Interviewer: The starting design is a nanobody against the (S)-ureidoglycine aminohydrolase cupin domain-containing protein from Pseudomonadota.

The target sequence is: MTNPAHVIAFETNGAPRATRVDDPALVDAPYDSKSWRCFESTDGRALSGIWEAGPHLERCACDYDEMCHILEGQVRLTDAEGAQRVFGPGDSFVVAAGFVGTWENLTHVRKVFFILTAAAI

The starting binder is: QVQLQESGGGLVQPGGSLRLSCAASGFTLKGGYSYWVRQAPEKGLEWVSTIVGDGGYTYYKDSVKGRFTVSRDNAKNTLYLQMNSLKPEDAAQYYCAKIPRYIRHLADSDTTKFYRGQGTQVTVSS

Computed backbone of the complex, before any changes:
């Protein structure tokens, strides 16, 4: 199977990058995640792919934009003032630069992501 | 190479104030996660406050909100923690720490490094 030139299908049949997050600045309880980095822009400022992880609560202060599209599970975003929103399968949203709050996987979550940064990754 | 040096600890009475400093060398504090953790005797490390990103977004453990302010002077490459209205429960060894690059949910364990200084003691007694 071949893709058209400059067309990148997001696939998870290869080995993921596995990550454990355990720093007390980020989490009170550690969690593991997997990601597949399917696309990186030529200038190094955009990164996209698939991510998944089990339940966890992470403190976030984002200086980059991230578009998320939820494939499986439920995510709760809470801002610094306590306002909350839950997203589930089929939902799309952006966590924009300047967000301060928490990201919580209420369940196992699988999502598509697209990240744009001000400087090369 | 990478060095974090805390200072500014000391003895204060309850209700008093201290300003902690953390001078960084070997890397730039701008960007990434720069944070304070503390450890009281026979306790684990407890997160206190973080400043992150080029814009300097901040957040705090609930028990210190409104009393502590984290800030960063990029020209001096120095992190600060202003501690007001100190309580006996704030007494601890305070450490500054750095995660130079962290993209949430994409941290690569081979490239995500964590640095911590030697600490400075804060004692609060009546």
């Amino acid at each position: 199977m071949t893709n058209p030139a400059h067309v990148i299908a997001f696939e998870t049949n290869g080995a993921p990058r596995a990550t454990r997050v355990d720093d007390p600045a980020l989490v009170d309880a550690p969690y593991d995640s997997k990601s597949w980095r399917c696309f990186e822009s030529t200038d190094g400022r955009a990164l996209s792919g698939i991510w998944e992880a089990g339940p966890h609560l992470e403190r976030c202060a984002c200086d980059y934009d991230e578009m998320c599209h939820i494939l499986e599970g439920q995510v709760r975003l809470t801002d610094a003032e306590g306002a909350q929103r839950v997203f589930g399968p089929g939902d799309s949203f952006v966590v924009a630069a300047g967000f301060v709050g928490t990201w919580e996987n209420l369940t196992h979550v699988r999502k598509v992501f697209f990240i744009l940064t001000a400087a090369a990754i | 190479q990478v060095q974090l040096q805390e200072s500014g600890g000391g003895l204060v009475q309850p209700g008093g104030s201290l300003r902690l400093s953390c001078a960084a060398s070997g890397f730039t504090l701008k960007g990434g996660y720069s944070y304070w953790v503390r450890q009281a005797p026979e306790k684990g490390l407890e997160w206190v406050s973080t400043i992150v990103g080029d814009g300097g977004y901040t957040y705090y453990k609930d028990s210190v909100k409104g009393r502590f302010t984290v800030s960063r002077d990029n020209a001096k490459n120095t992190l600060y923690l202003q501690m007001n209205s100190l309580k006996p429960e704030d007494a601890a060894q305070y450490y500054c720490a750095k995660i130079p690059r962290y993209i949430r949910h994409l941290a690569d364990s081979d490239t995500t490094k964590f640095y911590r200084g030697q600490g400075t003691q804060v004692t609060v007694s009546s």

How does it sit?

Designer: Mostly on its CDR3 loop. Numbering each chain sequentially, without an antibody scheme, binder Y102 hydrogen-bonds to target E58, binder R104 and H105 lie against target W103, and binder D108 forms a salt bridge with target R17. CDR1 meets target D23, A25 and L26, while CDR2 covers target A61 and V100. None of these binders has been made or tested, so structures and outcomes alike are predictions.

Interviewer: Call the best design so far the reference. Does Y59L/F114T improve binding?

Designer: Yes, predicted binding improves, and this mutant becomes the reference. Binder Y59 rests on target V100, whereas leucine lies along target R59, C60 and A61. Binder T114 gives up the phenylalanine's contact with target D23. Leucine may fit its surface better, but either swap could be responsible.

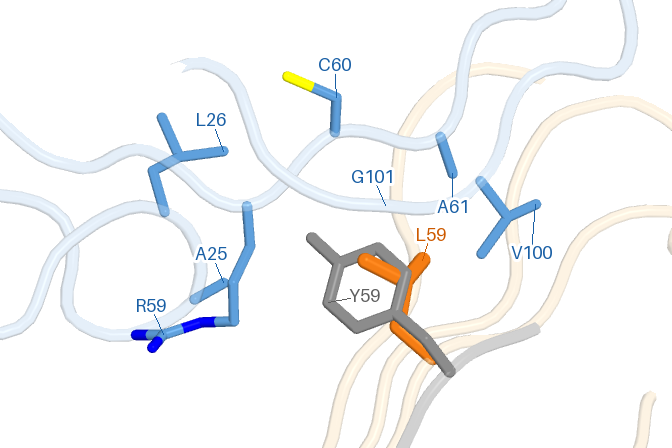
Y59L near target R59, C60, A61 and V100, with the old side chain gray, the new one orange and target residues blue. In every panel, a dashed line is a polar contact in that particular model; the text counts only contacts that most of the models share.

Interviewer: Would Y33A/Y57F strengthen the binder's grip?

Designer: Yes, the modelled grip strengthens, and both swaps stay. The tyrosines' hydrogen bonds to the target backbone, at A61 and G98, disappear. Binder A33 only grazes target A61, while binder F57 settles on target V100 and binder L59 reaches target A80. Better nonpolar packing may outweigh the lost bonds.

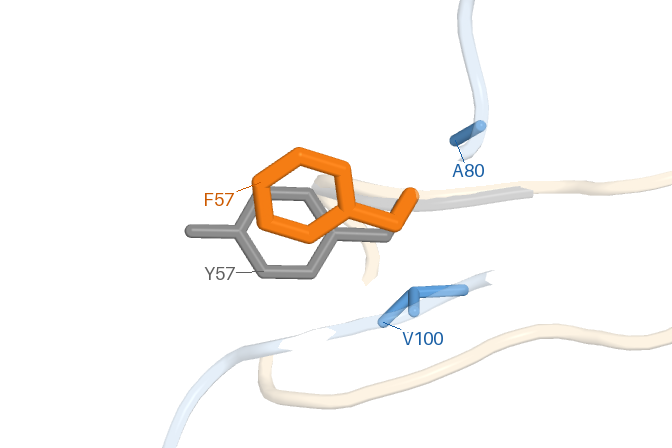
Y57F beside target A80 and V100, with the old binder laid onto the new pose.

Interviewer: Where does R101N/Y102V land relative to the reference?

Designer: Far below it in predicted binding. Binder R101 hydrogen-bonds to the backbone of target A119 and A120, while the shorter asparagine finds no lasting partner. Valine loses binder Y102's hydrogen bond to target E58 and its packing against target L26, C60 and A61. Both replacements probably lack the reach.

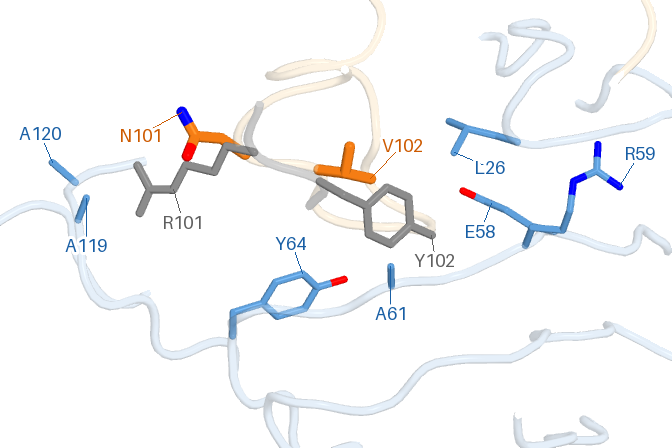
R101N/Y102V with target L26, E58, A61, A119 and A120.

Interviewer: What would you anticipate from L59Y/R104P?

Designer: A steep decline in predicted binding. The mutant cannot be placed reliably, so its contacts are unknown. In the reference, binder R104 makes a backbone hydrogen bond to target Y64. Proline has no amide hydrogen and restricts the backbone, so it could disrupt that arrangement.

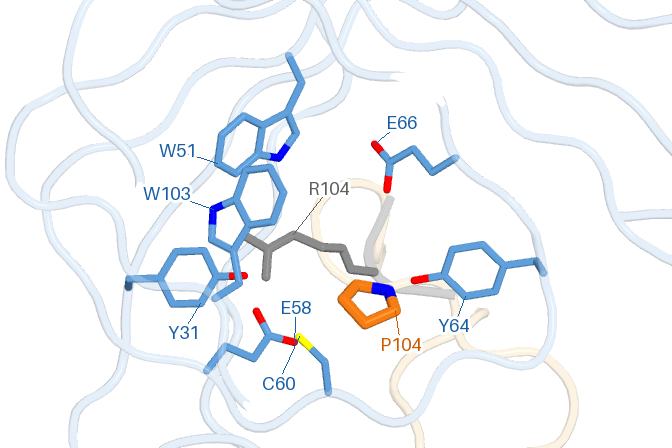
R104P with target E58, Y64, E66 and W103.

Interviewer: In the model, does V52A/I99R tighten or loosen the complex?

Designer: It tightens the modelled complex, giving a new reference. Binder R99 keeps the isoleucine's contact with target L26 and adds a salt bridge to target D23. Arginine's long stem and charged tip seem suited to a leucine beside an acid. Binder A52 eases away from target A61 and V100, and binder D108 loses its salt bridge.

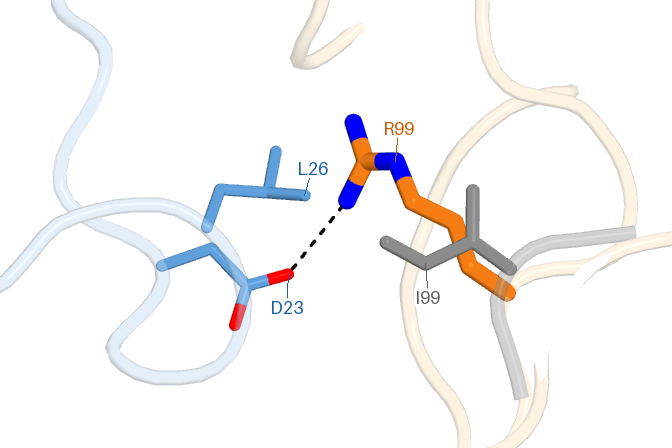
I99R beside target D23 and L26.

Interviewer: Would R104D/T114V be preferred over the reference?

Designer: No, the reference is predicted to bind far better. There, binder R104 pairs with target E66, bonds to target Y64 and lies against target W103. Aspartate keeps none of this, and the pose shifts, perhaps because target E58 and E66 repel it. Binder V114 still touches target D23 but lacks threonine's hydrogen bond to it.

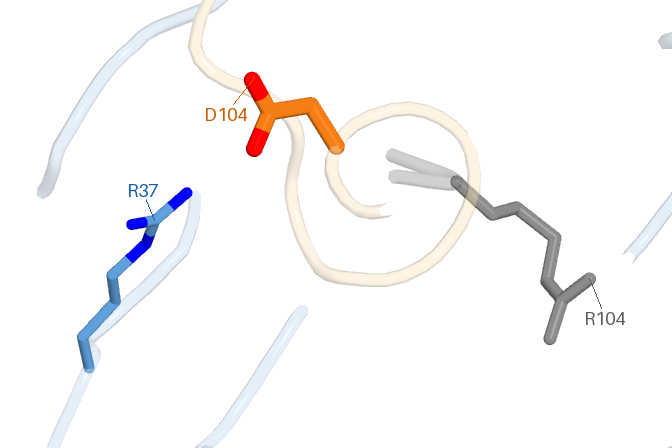
R104D with target R37, the old binder laid onto the new pose.

Interviewer: Does Y35L/I103V improve binding?

Designer: No, it makes predicted binding much worse, and no dependable pose emerges. In the reference, binder Y35 rests on target A25, while binder I103 only brushes target Y64, I115 and I121. Both swaps remove bulk, but such modest contacts don't explain so large a loss.

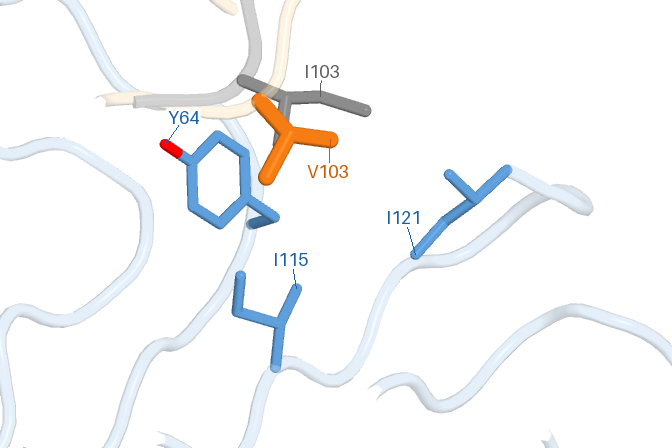
I103V with target Y64, I115 and I121.

Interviewer: Would L59Y/R104M strengthen the grip?

Designer: No, the computed grip weakens. Binder M104 keeps the backbone bond to target Y64 and the contact with target W103, but loses the salt bridge to target E66. Binder Y59 touches only target V100, where leucine also reaches A80 and G101. Either loss could matter.

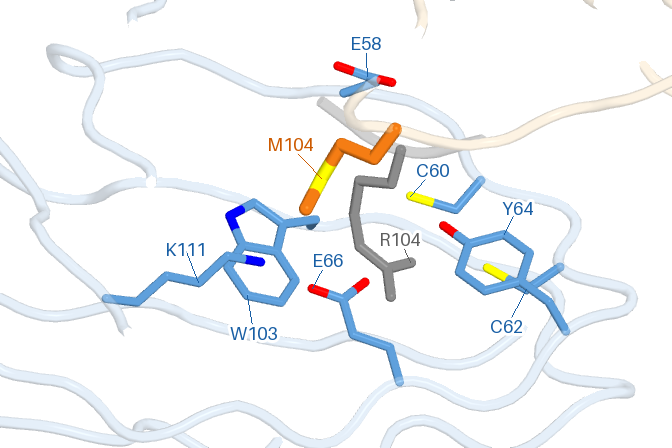
R104M among target E58, Y64, E66, W103 and K111.

Interviewer: Where does G55E/D110P land?

Designer: Above the reference in predicted binding, so both swaps carry forward. Neither position holds a steady contact with the target, before or after, although binder D108 regains its salt bridge with target R17. Proline might stiffen CDR3 in a useful shape, but direct contacts don't explain the gain.

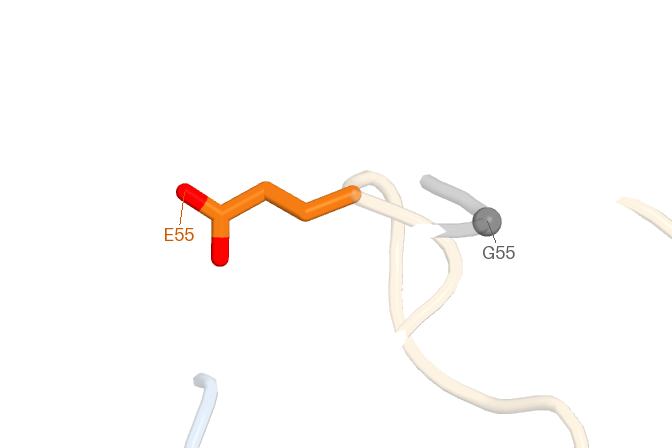
G55E, with the old binder laid onto the new pose and no target residue close enough to draw.

Interviewer: What would you expect from A33V/H105M?

Designer: A decline in predicted binding. Binder M105 keeps histidine's contacts with target W51 and K111, adding target F113, I115 and a backbone bond to R37, but it loses the hydrogen bond to target E66. Binder V33 presses closer to target A61, while CDR2 loses packing on target A80 and V100. The added contacts apparently don't repay those losses.

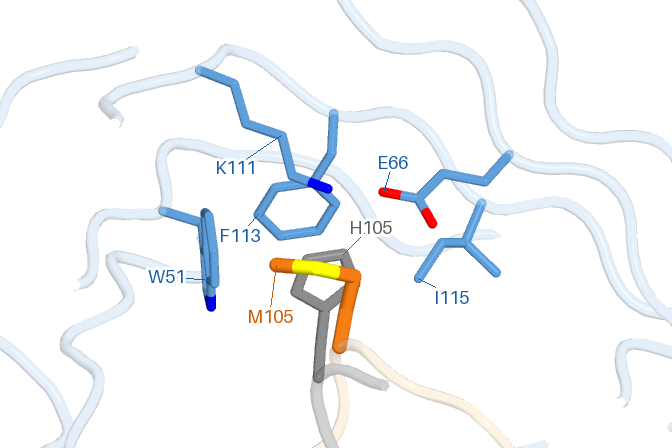
H105M among target W51, E66, K111, F113 and I115.

Interviewer: Does T50S/Y102F tighten or loosen the modelled complex?

Designer: It loosens it in the model. Binder F102 touches the same target residues as tyrosine but cannot hydrogen-bond to target E58, which suggests the hydroxyl matters. However, binder S50 also loses a faint contact with target R59, and binder D108's salt bridge goes, so the hydroxyl may be only part of it.

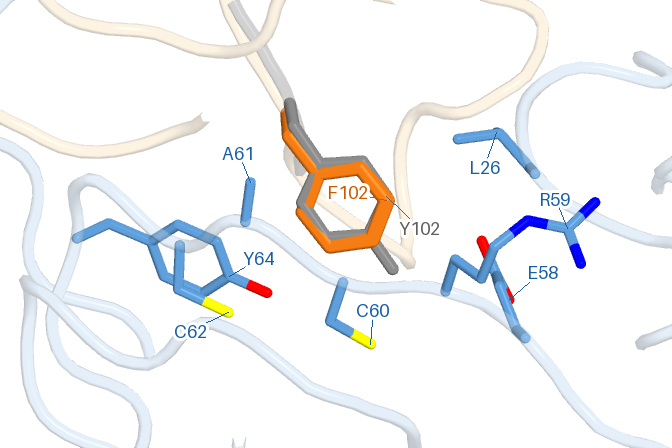
Y102F with target L26, E58, C60, A61 and C62.

Interviewer: Would R99K/I103H be preferred for engaging the target?

Designer: No, predicted binding is about equal, so the reference stays. Binder K99 preserves both the salt bridge to target D23 and the contact with target L26, suggesting that either long, positive side chain serves. Binder H103 keeps isoleucine's contact with target Y64 and adds target I115, without evident benefit.

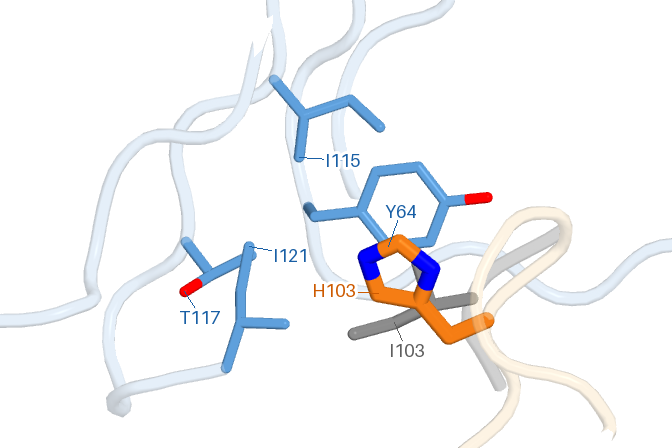
I103H near target Y64, I115, T117 and I121.

Interviewer: Does A52I/F57Y improve binding?

Designer: No, predicted binding is far worse. Binder I52 touches target A61 as well as V100, but binder Y57 loses target A80 and binder L59 loses target G101. The branched isoleucine may crowd its CDR2 neighbours out of position.

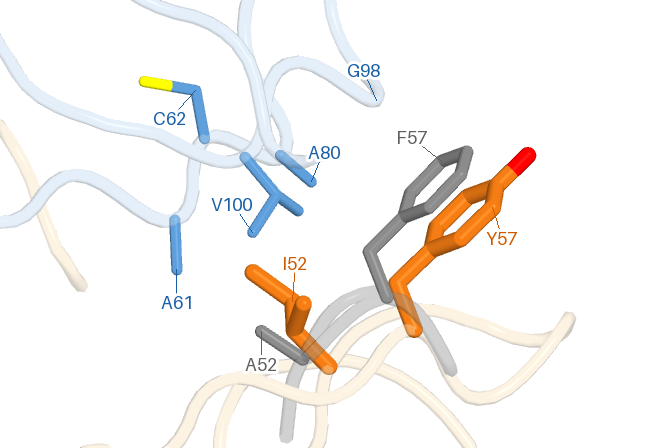
A52I/F57Y with target A61, A80 and V100.

Interviewer: Would F57Y/R104M strengthen the grip?

Designer: No, computed binding stays roughly where it is, and the reference stands. Binder Y57 keeps target A80 and V100 here. Binder M104 retains the backbone bond to target Y64 and packing on target W103, while shedding arginine's other contacts, which in this reference include a salt bridge to target E58. It also removes a positive charge near target K111, which may compensate. Since this pair is tolerated, suspicion falls on their earlier partners, A52I and L59Y.

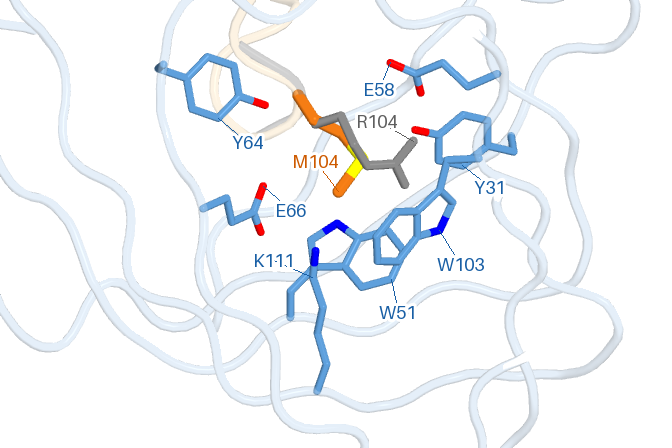
R104M with target W51, E58, Y64, W103 and K111.

Interviewer: Where does A52F/R104Y land against the reference?

Designer: Far below it, by prediction. Binder F52 spreads beyond target V100 onto A61, C62, D63 and G98. Binder Y104 keeps many of arginine's partners, including target W51, H56 and W103, but not the salt bridge. Contacts are plentiful, so they explain little, though either ring may be too bulky for its site.

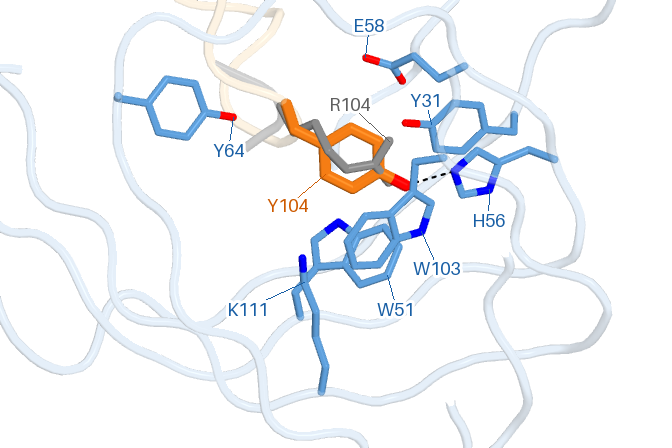
R104Y among target W51, H56, E58, Y64 and W103.

Interviewer: What would you anticipate from F57Y/L59Y?

Designer: Weaker predicted binding. Both tyrosines still touch target A80 and V100, and binder Y59 exchanges leucine's contact with target G101 for a hydrogen bond to the backbone of target V100. With F57Y tolerated elsewhere, losing the leucine is the likelier cause.

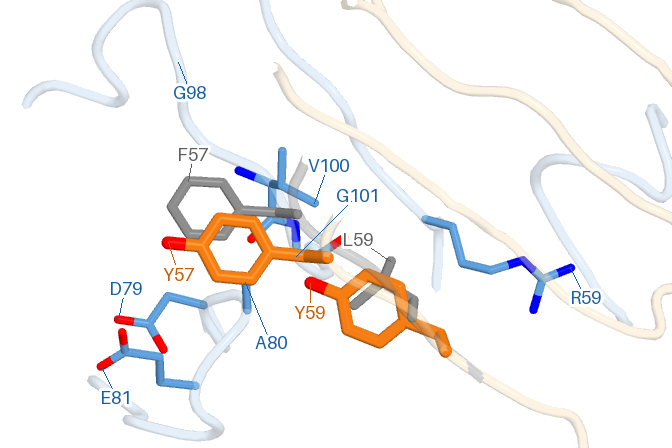
F57Y/L59Y near target A80, V100 and G101.

Interviewer: Which design comes out best overall?

Designer: The one carrying Y33A/V52A/G55E/Y57F/Y59L/I99R/D110P/F114T. It is predicted to bind far better than the start, with a confidently modelled interface.

Its sequence is: QVQLQESGGGLVQPGGSLRLSCAASGFTLKGGASYWVRQAPEKGLEWVSTIAGDEGFTLYKDSVKGRFTVSRDNAKNTLYLQMNSLKPEDAAQYYCAKRPRYIRHLADSPTTKTYRGQGTQVTVSS

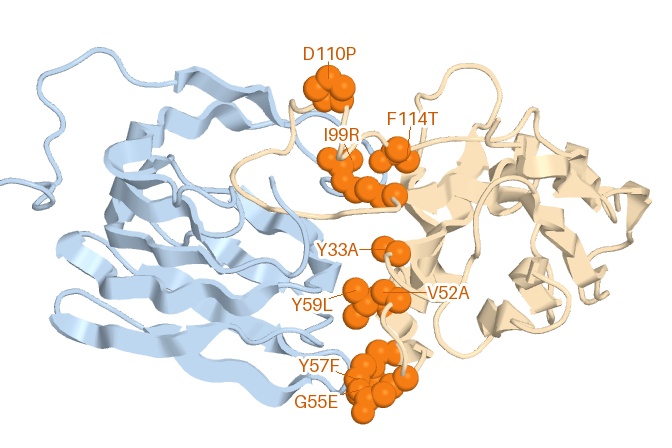
The final complex, with the target pale blue, the binder pale orange and side chains that differ from the start as orange spheres.

Interviewer: So what does this target want from a binder?

Designer: The swaps come in pairs, so single-position preferences are inferences. The predictions favor an interface carried by CDR3, with polar groups meeting the target's acids. That means arginine or lysine at binder 99 and threonine at 114 for target D23, tyrosine at binder 102 for target E58, and histidine at binder 105 for target E66. Binder R101 holds the target backbone at A119 and A120, and binder D108 pairs with target R17. Binder 104 suits a long, flexible residue, arginine or methionine, that lies on target W103 and keeps the backbone bond to target Y64.

Around target A61, A80 and V100, the predictions favor compact, nonpolar packing from the binder: alanine at 33 and 52, an aromatic ring at 57 and leucine at 59. They disfavor binders with bulk at 52, tyrosine at 59, or proline, aspartate or possibly tyrosine at 104, as well as those shortened at 101 and 102 or at 35 and 103. Extra contacts alone are no sign of better predicted binding.